The target is a nuclear transport factor 2 family protein from Micromonosporaceae, possibly one domain of it.

Its sequence: MTSDVGAQADKAYGLYLGGLRDGQWQGFHEVLADEVDLVWPYPPSAGHYTGADGRQKLMVFLDQFGDEGNRIVESEVLLRVIDGDRVIFEDHGKGTLFRRPYEGRHCIIFVMSDGRVAGFHEYTARVA

The starting binder, a nanobody: EVQLVESGGGLVQAGGSLRLSCVASGIDFSLNPMAWYRQPPGNERDWVATIFVRSTFEADSVKGRFTVSRDNAKNTLYLQMNSLEPEDTATYYCWDDYDEIWGQGTLVTVSS

The two are predicted to dock like this:
């Protein structure tokens, strides 16, 4: 399972983008580990959540995306790095947040374990 | 024009509780991420808690003691502060994260 970390992370990332676009989160939920280390290090959503609580916090937060008011419809990957069990995606996303135009840069780290996402760390900067 | 007005600050003894309010005008904030920050005397402004549509996040220093909530019908954000400590002394500010607008602040003083 660990020998194909990049491919597993790419699959999870595609499911994540699909959820952001269309609200189809079931696929991404199925590739989450039972325990997730969730890190959002910058306000206003900052926090470090672990275990089943980290998984639940992530799922509930993500469920708000993929509808008319909260949808990321374009994502351009700028950088993809694999370092052991960590796969980093830097992207530039565009869409609608809170019923207003949104454009942002994101650095998302997946920590992979046994083919599943056991860590989700995201850094976000709004461009417009 | 969006305006945020905080209230509910005051003097409270350690171990006590206080509820802050932030009334927003000029927007329907029900879908916006809304937050509380605080600025202790002589220090930088620190994040306290954020509320999204379906979730809340709290700084580690206030988890289990502070609860952020909102009443969308009143366009009002709340911060329930329990088990207050002298280190919680600060001016508390309401923040609209998407519009990037601050309120004027309300002072909370926690005495030992």
């Amino acid at each position: 399972m660990t020998s194909d970390v990049g491919a597993q992370a790419d699959k999870a990332y595609g499911l994540y983008l699909g959820g952001l676009r269309d609200g189809q989160w079931q696929g991404f939920h199925e590739v989450l580990a039972d325990e997730v280390d969730l890190v959002w290090p910058y306000p206003p959503s900052a926090g470090h959540y672990t275990g089943a609580d980290g998984r639940q916090k992530l799922m509930v937060f993500l469920d708000q995306f993929g509808d008319e008011g909260n949808r990321i419809v374009e994502s351009e990957v700028l950088l993809r790095v694999i370092d052991g069990d960590r796969v980093i995606f830097e992207d530039h996303g565009k869409g609608t947040l809170f019923r207003r135009p949104y454009e942002g840069r994101h650095c998302i780290i997946f920590v992979m374990s046994d083919g599943r996402v056991a860590g989700f760390h995201e850094y976000t900067a709004r461009v417009a | 024009e969006v305006q945020l007005v905080e209230s509910g600050g005051g003097l409270v003894q350690a171990g006590g509780s206080l509820r802050l309010s932030c009334v927003a005008s000029g927007i329907d904030f029900s879908l916006n991420p809304m937050a509380w920050y605080r600025q202790p005397p002589g220090n930088e402004r620190d994040w306290v808690a954020t509320i999204f549509v379906r979730s809340t996040f709290e700084a580690d220093s206030v988890k289990g003691r502070f609860t952020v909530s909102r009443d969308n019908a009143k366009n009002t954000l709340y911060l329930q502060m329990n088990s207050l400590e002298p280190e919680d002394t600060a001016t508390y500010y309401c923040w609209d994260d998407y519009d990037e607008i601050w309120g004027q602040g309300t002072l909370v003083t926690v005495s030992s």

The site spans the target's Pro43–Ala46 loop, a helical stretch from Lys57 to Gln64, the Leu97–Arg100 loop and neighboring strands. Numbering is sequential along each chain, not an antibody scheme. No binder here has been made or tested; structures and binding effects alike are predictions. Every edit is to the binder and is judged against the reference, the best design so far.

## Step 1: position 32

With Asn32Asp, is predicted binding tightened or loosened? Seemingly neither. In CDR1, Asn32 has no consistent partner, while Asp forms a salt bridge with target Arg100. The new pairing brings no evident gain, and the starting design remains the reference.

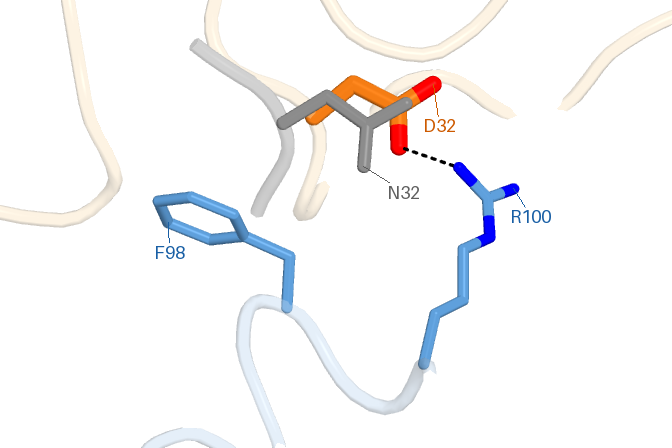
Asn32Asp near Phe98 and Arg100, with the old side chain gray, the new one orange and target residues blue. Only one of the repeated predictions is pictured each time, with dashes for its possible hydrogen bonds; only those that persist from model to model count as bonds in the text.

## Step 2: position 53

Is Val53Gly expected to enhance or reduce affinity? To enhance it greatly, so it enters the reference. In CDR2, Val grazes target Gln64; Gly grazes Gln64 and Phe98. Binder Phe52 gains a backbone hydrogen bond to Gln64, though contacts with target Pro44, Ser45 and Asp63 are lost. Glycine's small size and flexibility may let the loop settle better.

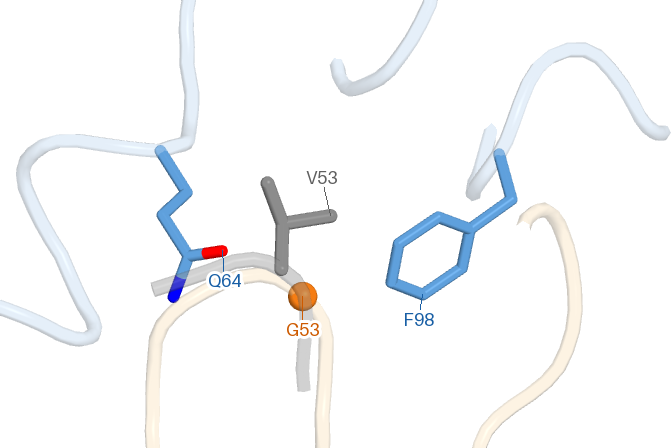
Val53Gly with target Gln64 and Phe98.

## Step 3: position 57

Is the Phe57Gln variant predicted to bind more tightly than the reference? No, far less tightly. This CDR2 ring rests against target Trp40, Ser45, Tyr49 and Phe61; with Gln, the binder cannot be placed reliably. A flexible amide probably suits that aromatic patch poorly.

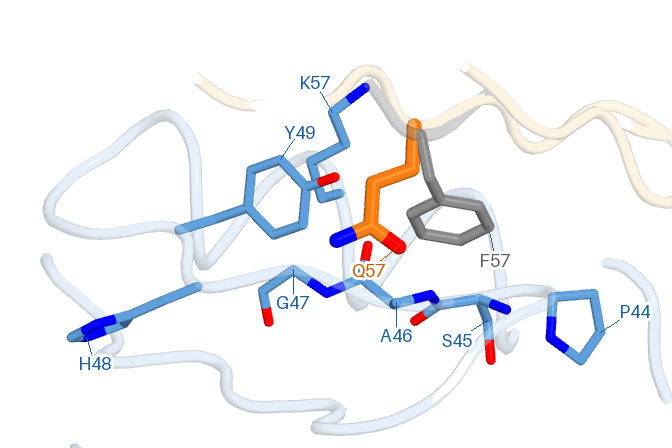
Phe57Gln laid onto the reference pose, near target Pro44–Tyr49 and Lys57.

## Step 4: positions 52 and 55

With Phe52Tyr and Ser55Lys, is modelled binding tightened or loosened? Sharply loosened. In the reference, Phe52 nestles against target Phe61, Phe65 and Phe98, and Ser55 hydrogen-bonds to Gln64. The variant has no dependable binding position, and neither edit can be singled out.

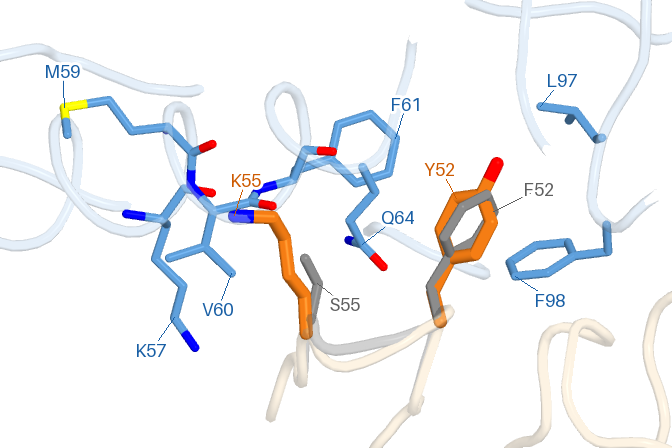
Phe52Tyr and Ser55Lys laid onto the reference pose, near target Phe61, Gln64 and Phe98.

## Step 5: position 54

Is Arg54His expected to enhance or reduce affinity? To reduce it. Both residues lie against target Gln64 and hydrogen-bond to it through their backbone, so the contacts leave the loss unexplained.

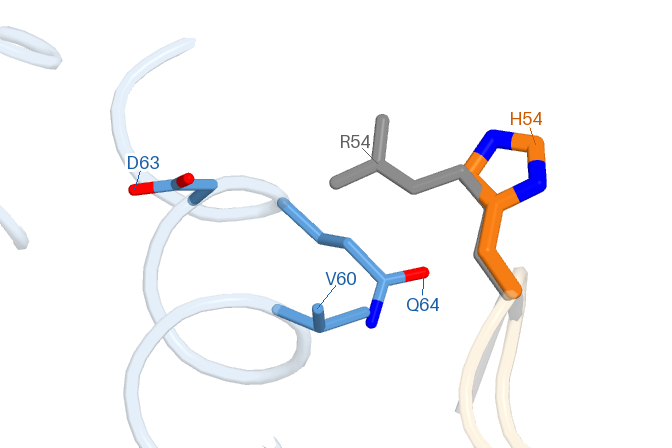
Arg54His with target Val60, Asp63 and Gln64.

## Step 6: positions 31 and 57

Is the variant with Leu31Ile and Phe57His predicted to bind more tightly? No, far less tightly. Leu31 normally meets target Phe98 and Phe57 covers the aromatic patch, but the variant's placement is uncertain. The smaller, more polar histidine ring is a plausible cause, though Ile31 may contribute.

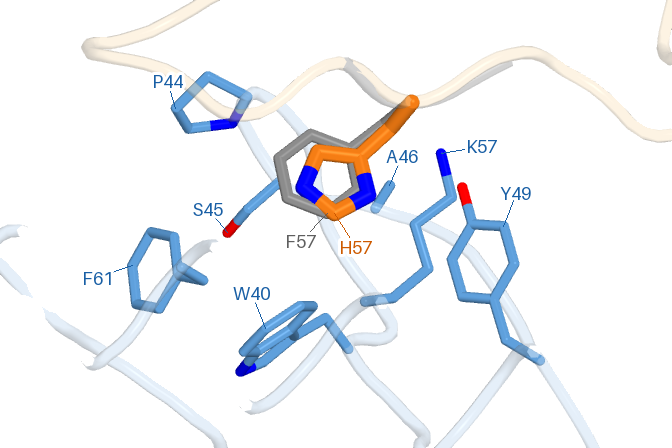
Phe57His laid onto the reference pose, near target Trp40, Tyr49 and Phe61.

## Step 7: positions 52 and 55

With Phe52Tyr and Ser55Gly, is computed binding tightened or loosened? Much loosened, and the binder shifts. Tyr52 hydrogen-bonds to target Ser45 and keeps Phe61, but leaves Phe65 and Phe98. Gly55 gives up serine's bond to Gln64 and only brushes Val60. Binder Thr50 also loses its bond to Pro44. Either edit could be responsible.

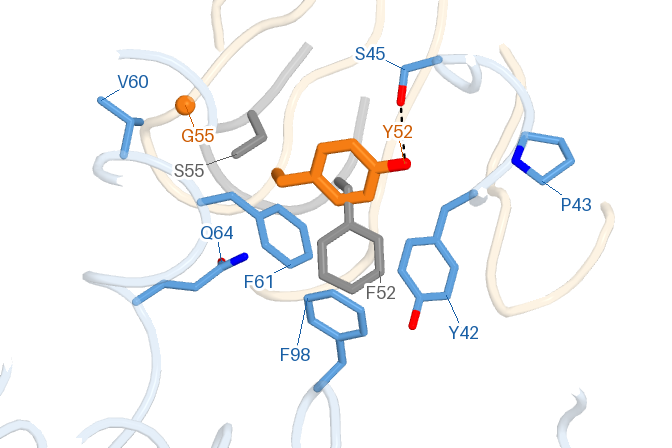
Phe52Tyr and Ser55Gly with target Ser45, Val60, Phe61, Gln64 and Phe98.

## Step 8: position 97

Is Asp97Ser expected to enhance or reduce affinity? To reduce it. This CDR3 residue sits against target Pro44 before and after, so the contacts offer no explanation.

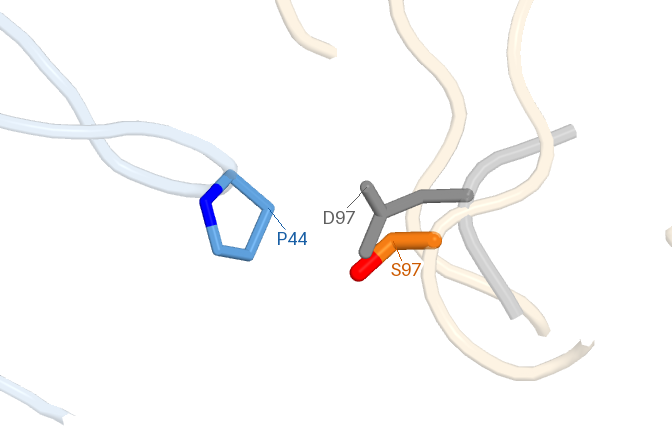
Asp97Ser with target Pro44.

## Step 9: position 58

Is the Glu58Asn variant predicted to bind more tightly? No, about as tightly, so the reference stays. In CDR2, Glu58 makes a salt bridge with target Lys57 and a backbone hydrogen bond to Tyr49. Asn only skims Tyr49, while binder Trp47 regains contact with Pro44. The salt bridge appears dispensable.

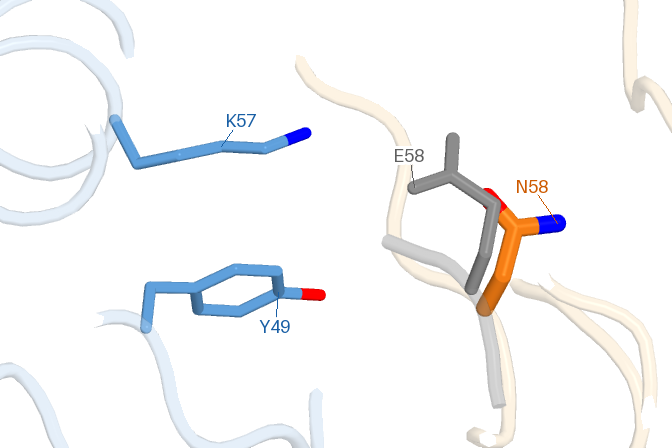
Glu58Asn with target Tyr49 and Lys57.

## Step 10: positions 27 and 57

With Ile27Phe and Phe57Thr, is predicted binding tightened or loosened? Greatly loosened, with no trustworthy placement. Ile27 in CDR1 hardly reaches target Arg100, whereas Phe57 covers the aromatic patch. Losing that ring is the likelier cause, given step 3, but the edits are not separated.

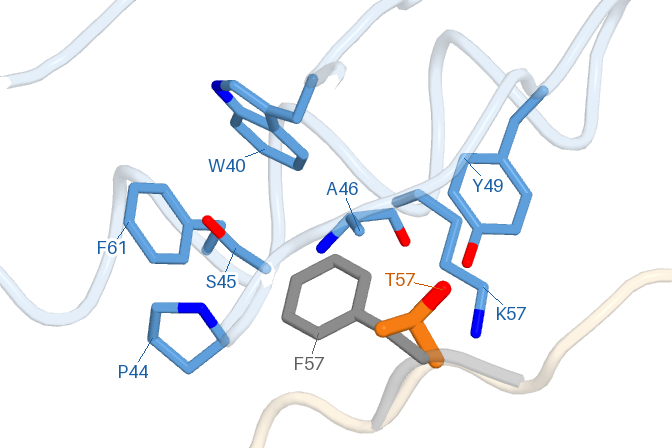
Phe57Thr laid onto the reference pose, near target Trp40, Tyr49 and Phe61.

## Step 11: position 55

Is Ser55Gly alone expected to enhance or reduce affinity? To reduce it greatly. The hydroxyl that bonds to target Gln64 disappears, and the binder has no reliable position. Serine may both hold Gln64 and steady CDR2. This edit could account for step 7, leaving Tyr52's own effect unknown.

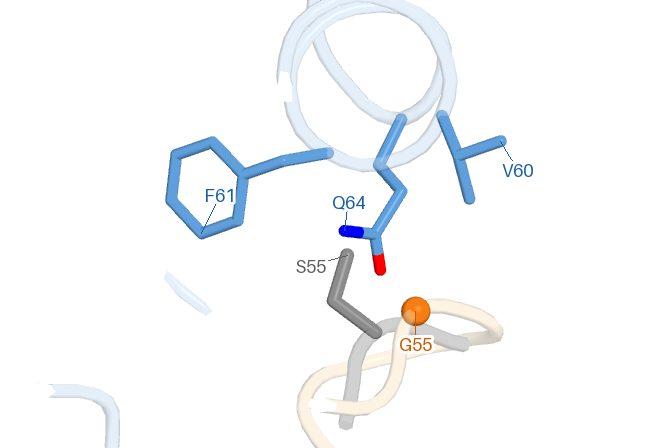
Ser55Gly with target Val60, Phe61 and Gln64.

## Step 12: position 50

Is the Thr50Val variant predicted to bind more tightly? No, less tightly. Thr50 in CDR2 touches target Pro44 and hydrogen-bonds to its backbone. Val, similar in shape but lacking the hydroxyl, merely grazes Tyr42, and other binder contacts with Ser45, Pro44 and Arg126 lapse. The hydroxyl probably pins the target loop.

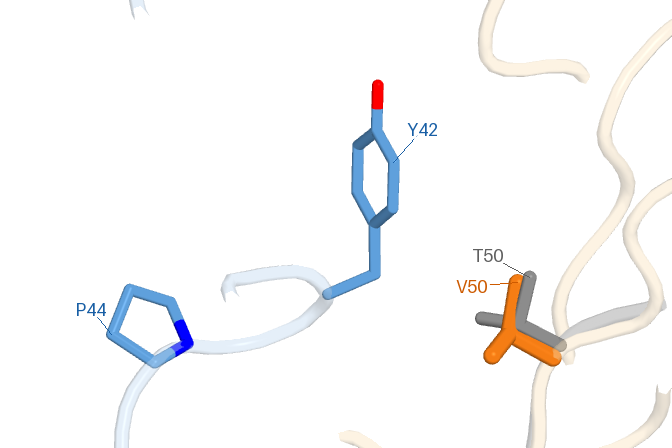
Thr50Val with target Tyr42 and Pro44.

## Step 13: positions 33 and 53

With Pro33Tyr and Gly53Ser, is modelled binding tightened or loosened? Strongly loosened. In CDR1, Tyr33 keeps proline's contact with target Phe98 and adds Pro44. Ser53 hydrogen-bonds to target Gln64, but binder Phe52 loses its own bond there. A side chain at 53 may crowd the loop, though this pair cannot establish that.

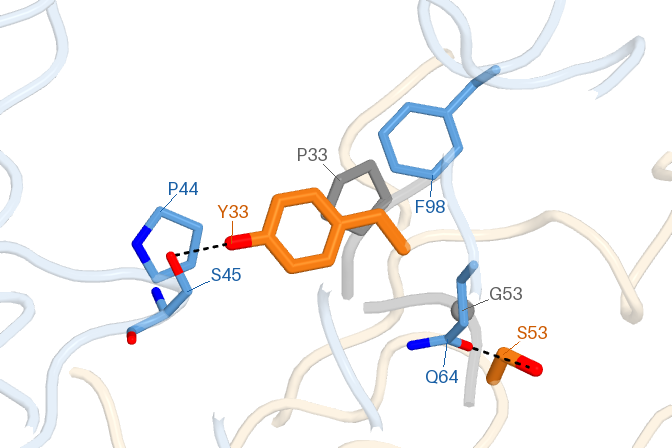
Pro33Tyr and Gly53Ser with target Pro44, Ser45, Gln64 and Phe98.

## Step 14: positions 32 and 97

Are Asn32Asp and Asp97Thr together expected to enhance or reduce affinity? To enhance it, and both enter the reference. Asn32, by now hydrogen-bonded to target Arg100, gives way to a salt bridge. Thr97 stays against target Pro44, while binder Tyr98 loses Arg126. The charge pairing may help, but this step cannot divide the credit.

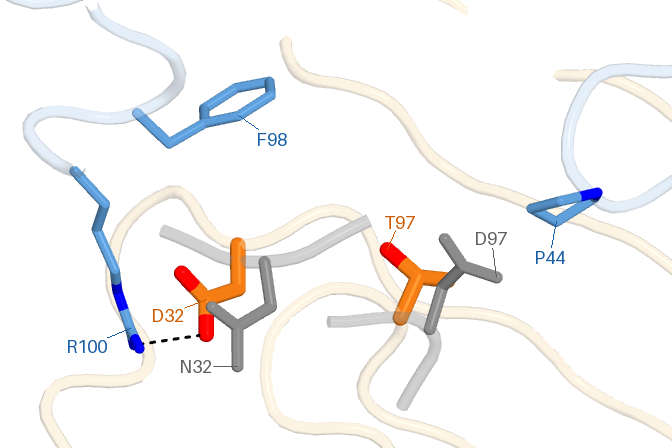
Asn32Asp and Asp97Thr with target Pro44, Phe98 and Arg100.

## Step 15: position 53

Is the Gly53Val variant predicted to bind more tightly? No, far less tightly. Gly only lightly touches target Gln64 and Phe98, yet restoring Val leaves the binder's placement in doubt. As in step 2, glycine's value seems to lie in the room or backbone shape it allows.

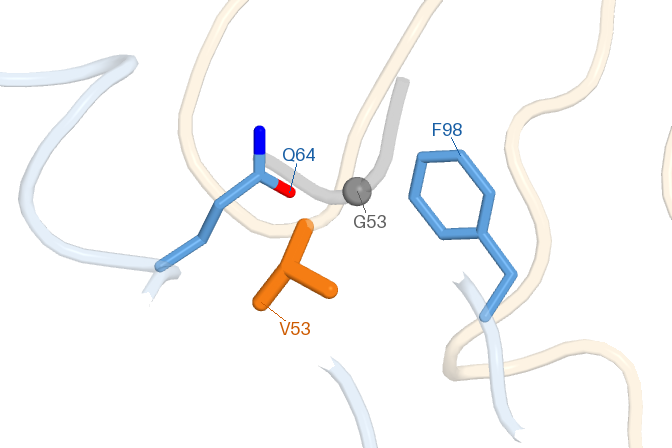
Gly53Val with target Gln64 and Phe98.

## Step 16: position 32

With Asp32Asn, is computed binding tightened or loosened? Much loosened. The salt bridge to target Arg100 reverts to a hydrogen bond, and new bonds from binder Ser55 and Glu58 do not compensate. The charge apparently matters in this reference, although it made no difference in step 1.

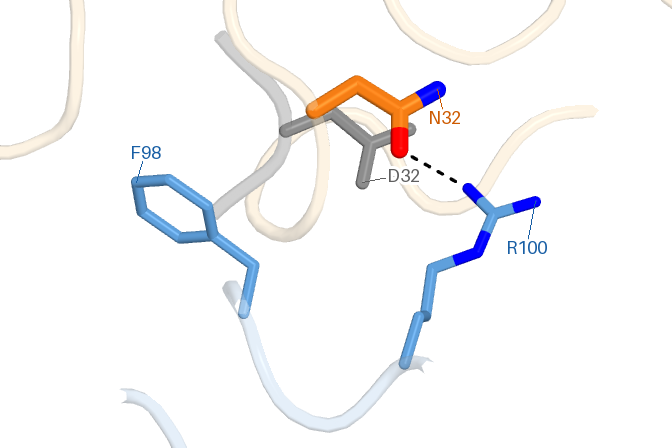
Asp32Asn with target Phe98 and Arg100.

## Step 17: position 33

Is Pro33Tyr alone expected to enhance or reduce affinity? To enhance it, so it joins the reference. Pro touches only target Phe98, while Tyr spans Pro44, Leu97 and Phe98, plausibly burying more nonpolar surface. Binder Asp32 leaves Arg100 for Phe98, which Leu31 no longer touches. The gain casts suspicion on Ser53 in step 13, although the background differs.

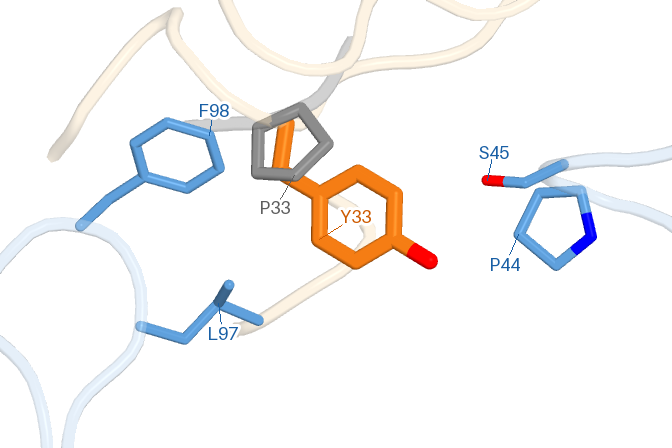
Pro33Tyr with target Pro44, Ser45, Leu97 and Phe98.

## Step 18: position 32

Is the Asp32Leu variant predicted to bind more tightly? No, about equally, so Asp stays. Both residues lean on target Phe98. With the salt bridge already gone, the charge no longer seems necessary.

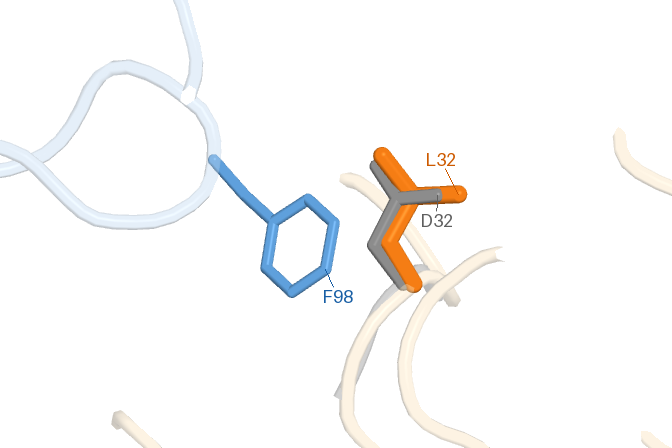
Asp32Leu with target Phe98.

## What the target wants

The best design comes from step 17 and carries Asn32Asp, Pro33Tyr, Val53Gly and Asp97Thr. It is predicted to bind far better than the start, with a confidently modelled interface.

Its sequence: EVQLVESGGGLVQAGGSLRLSCVASGIDFSLDYMAWYRQPPGNERDWVATIFGRSTFEADSVKGRFTVSRDNAKNTLYLQMNSLEPEDTATYYCWDTYDEIWGQGTLVTVSS

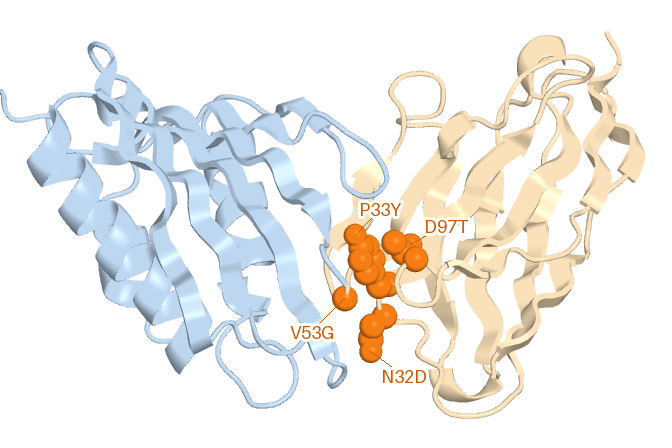
The final complex, target pale blue and binder pale orange, with side chains that differ from the start as orange spheres.

The predictions favor aromatic rings on the target's nonpolar patches: binder Phe57 against Trp40 and Phe61, Phe52 against Phe61, Phe65, Leu97 and Phe98, and Tyr33 between Pro44 and Phe98. Binder Trp47 covers the Pro44 loop, and Tyr98 and Asp99 engage target Arg100, though these three are never varied.

In CDR2, they favor hydroxyls on Thr50 and Ser55, bonding to target Pro44 and Gln64, along with glycine at 53 and arginine over histidine at 54. They disfavor removing those hydroxyls, adding a side chain at 53, replacing Phe57 with a polar residue, or putting serine at 97; Thr97 has no demonstrated benefit of its own. Salt bridges count only in context: Glu58's appears optional, and binder position 32 prefers Asp to Asn when paired with target Arg100 in the improved design, but accepts Leu once Tyr33 is present.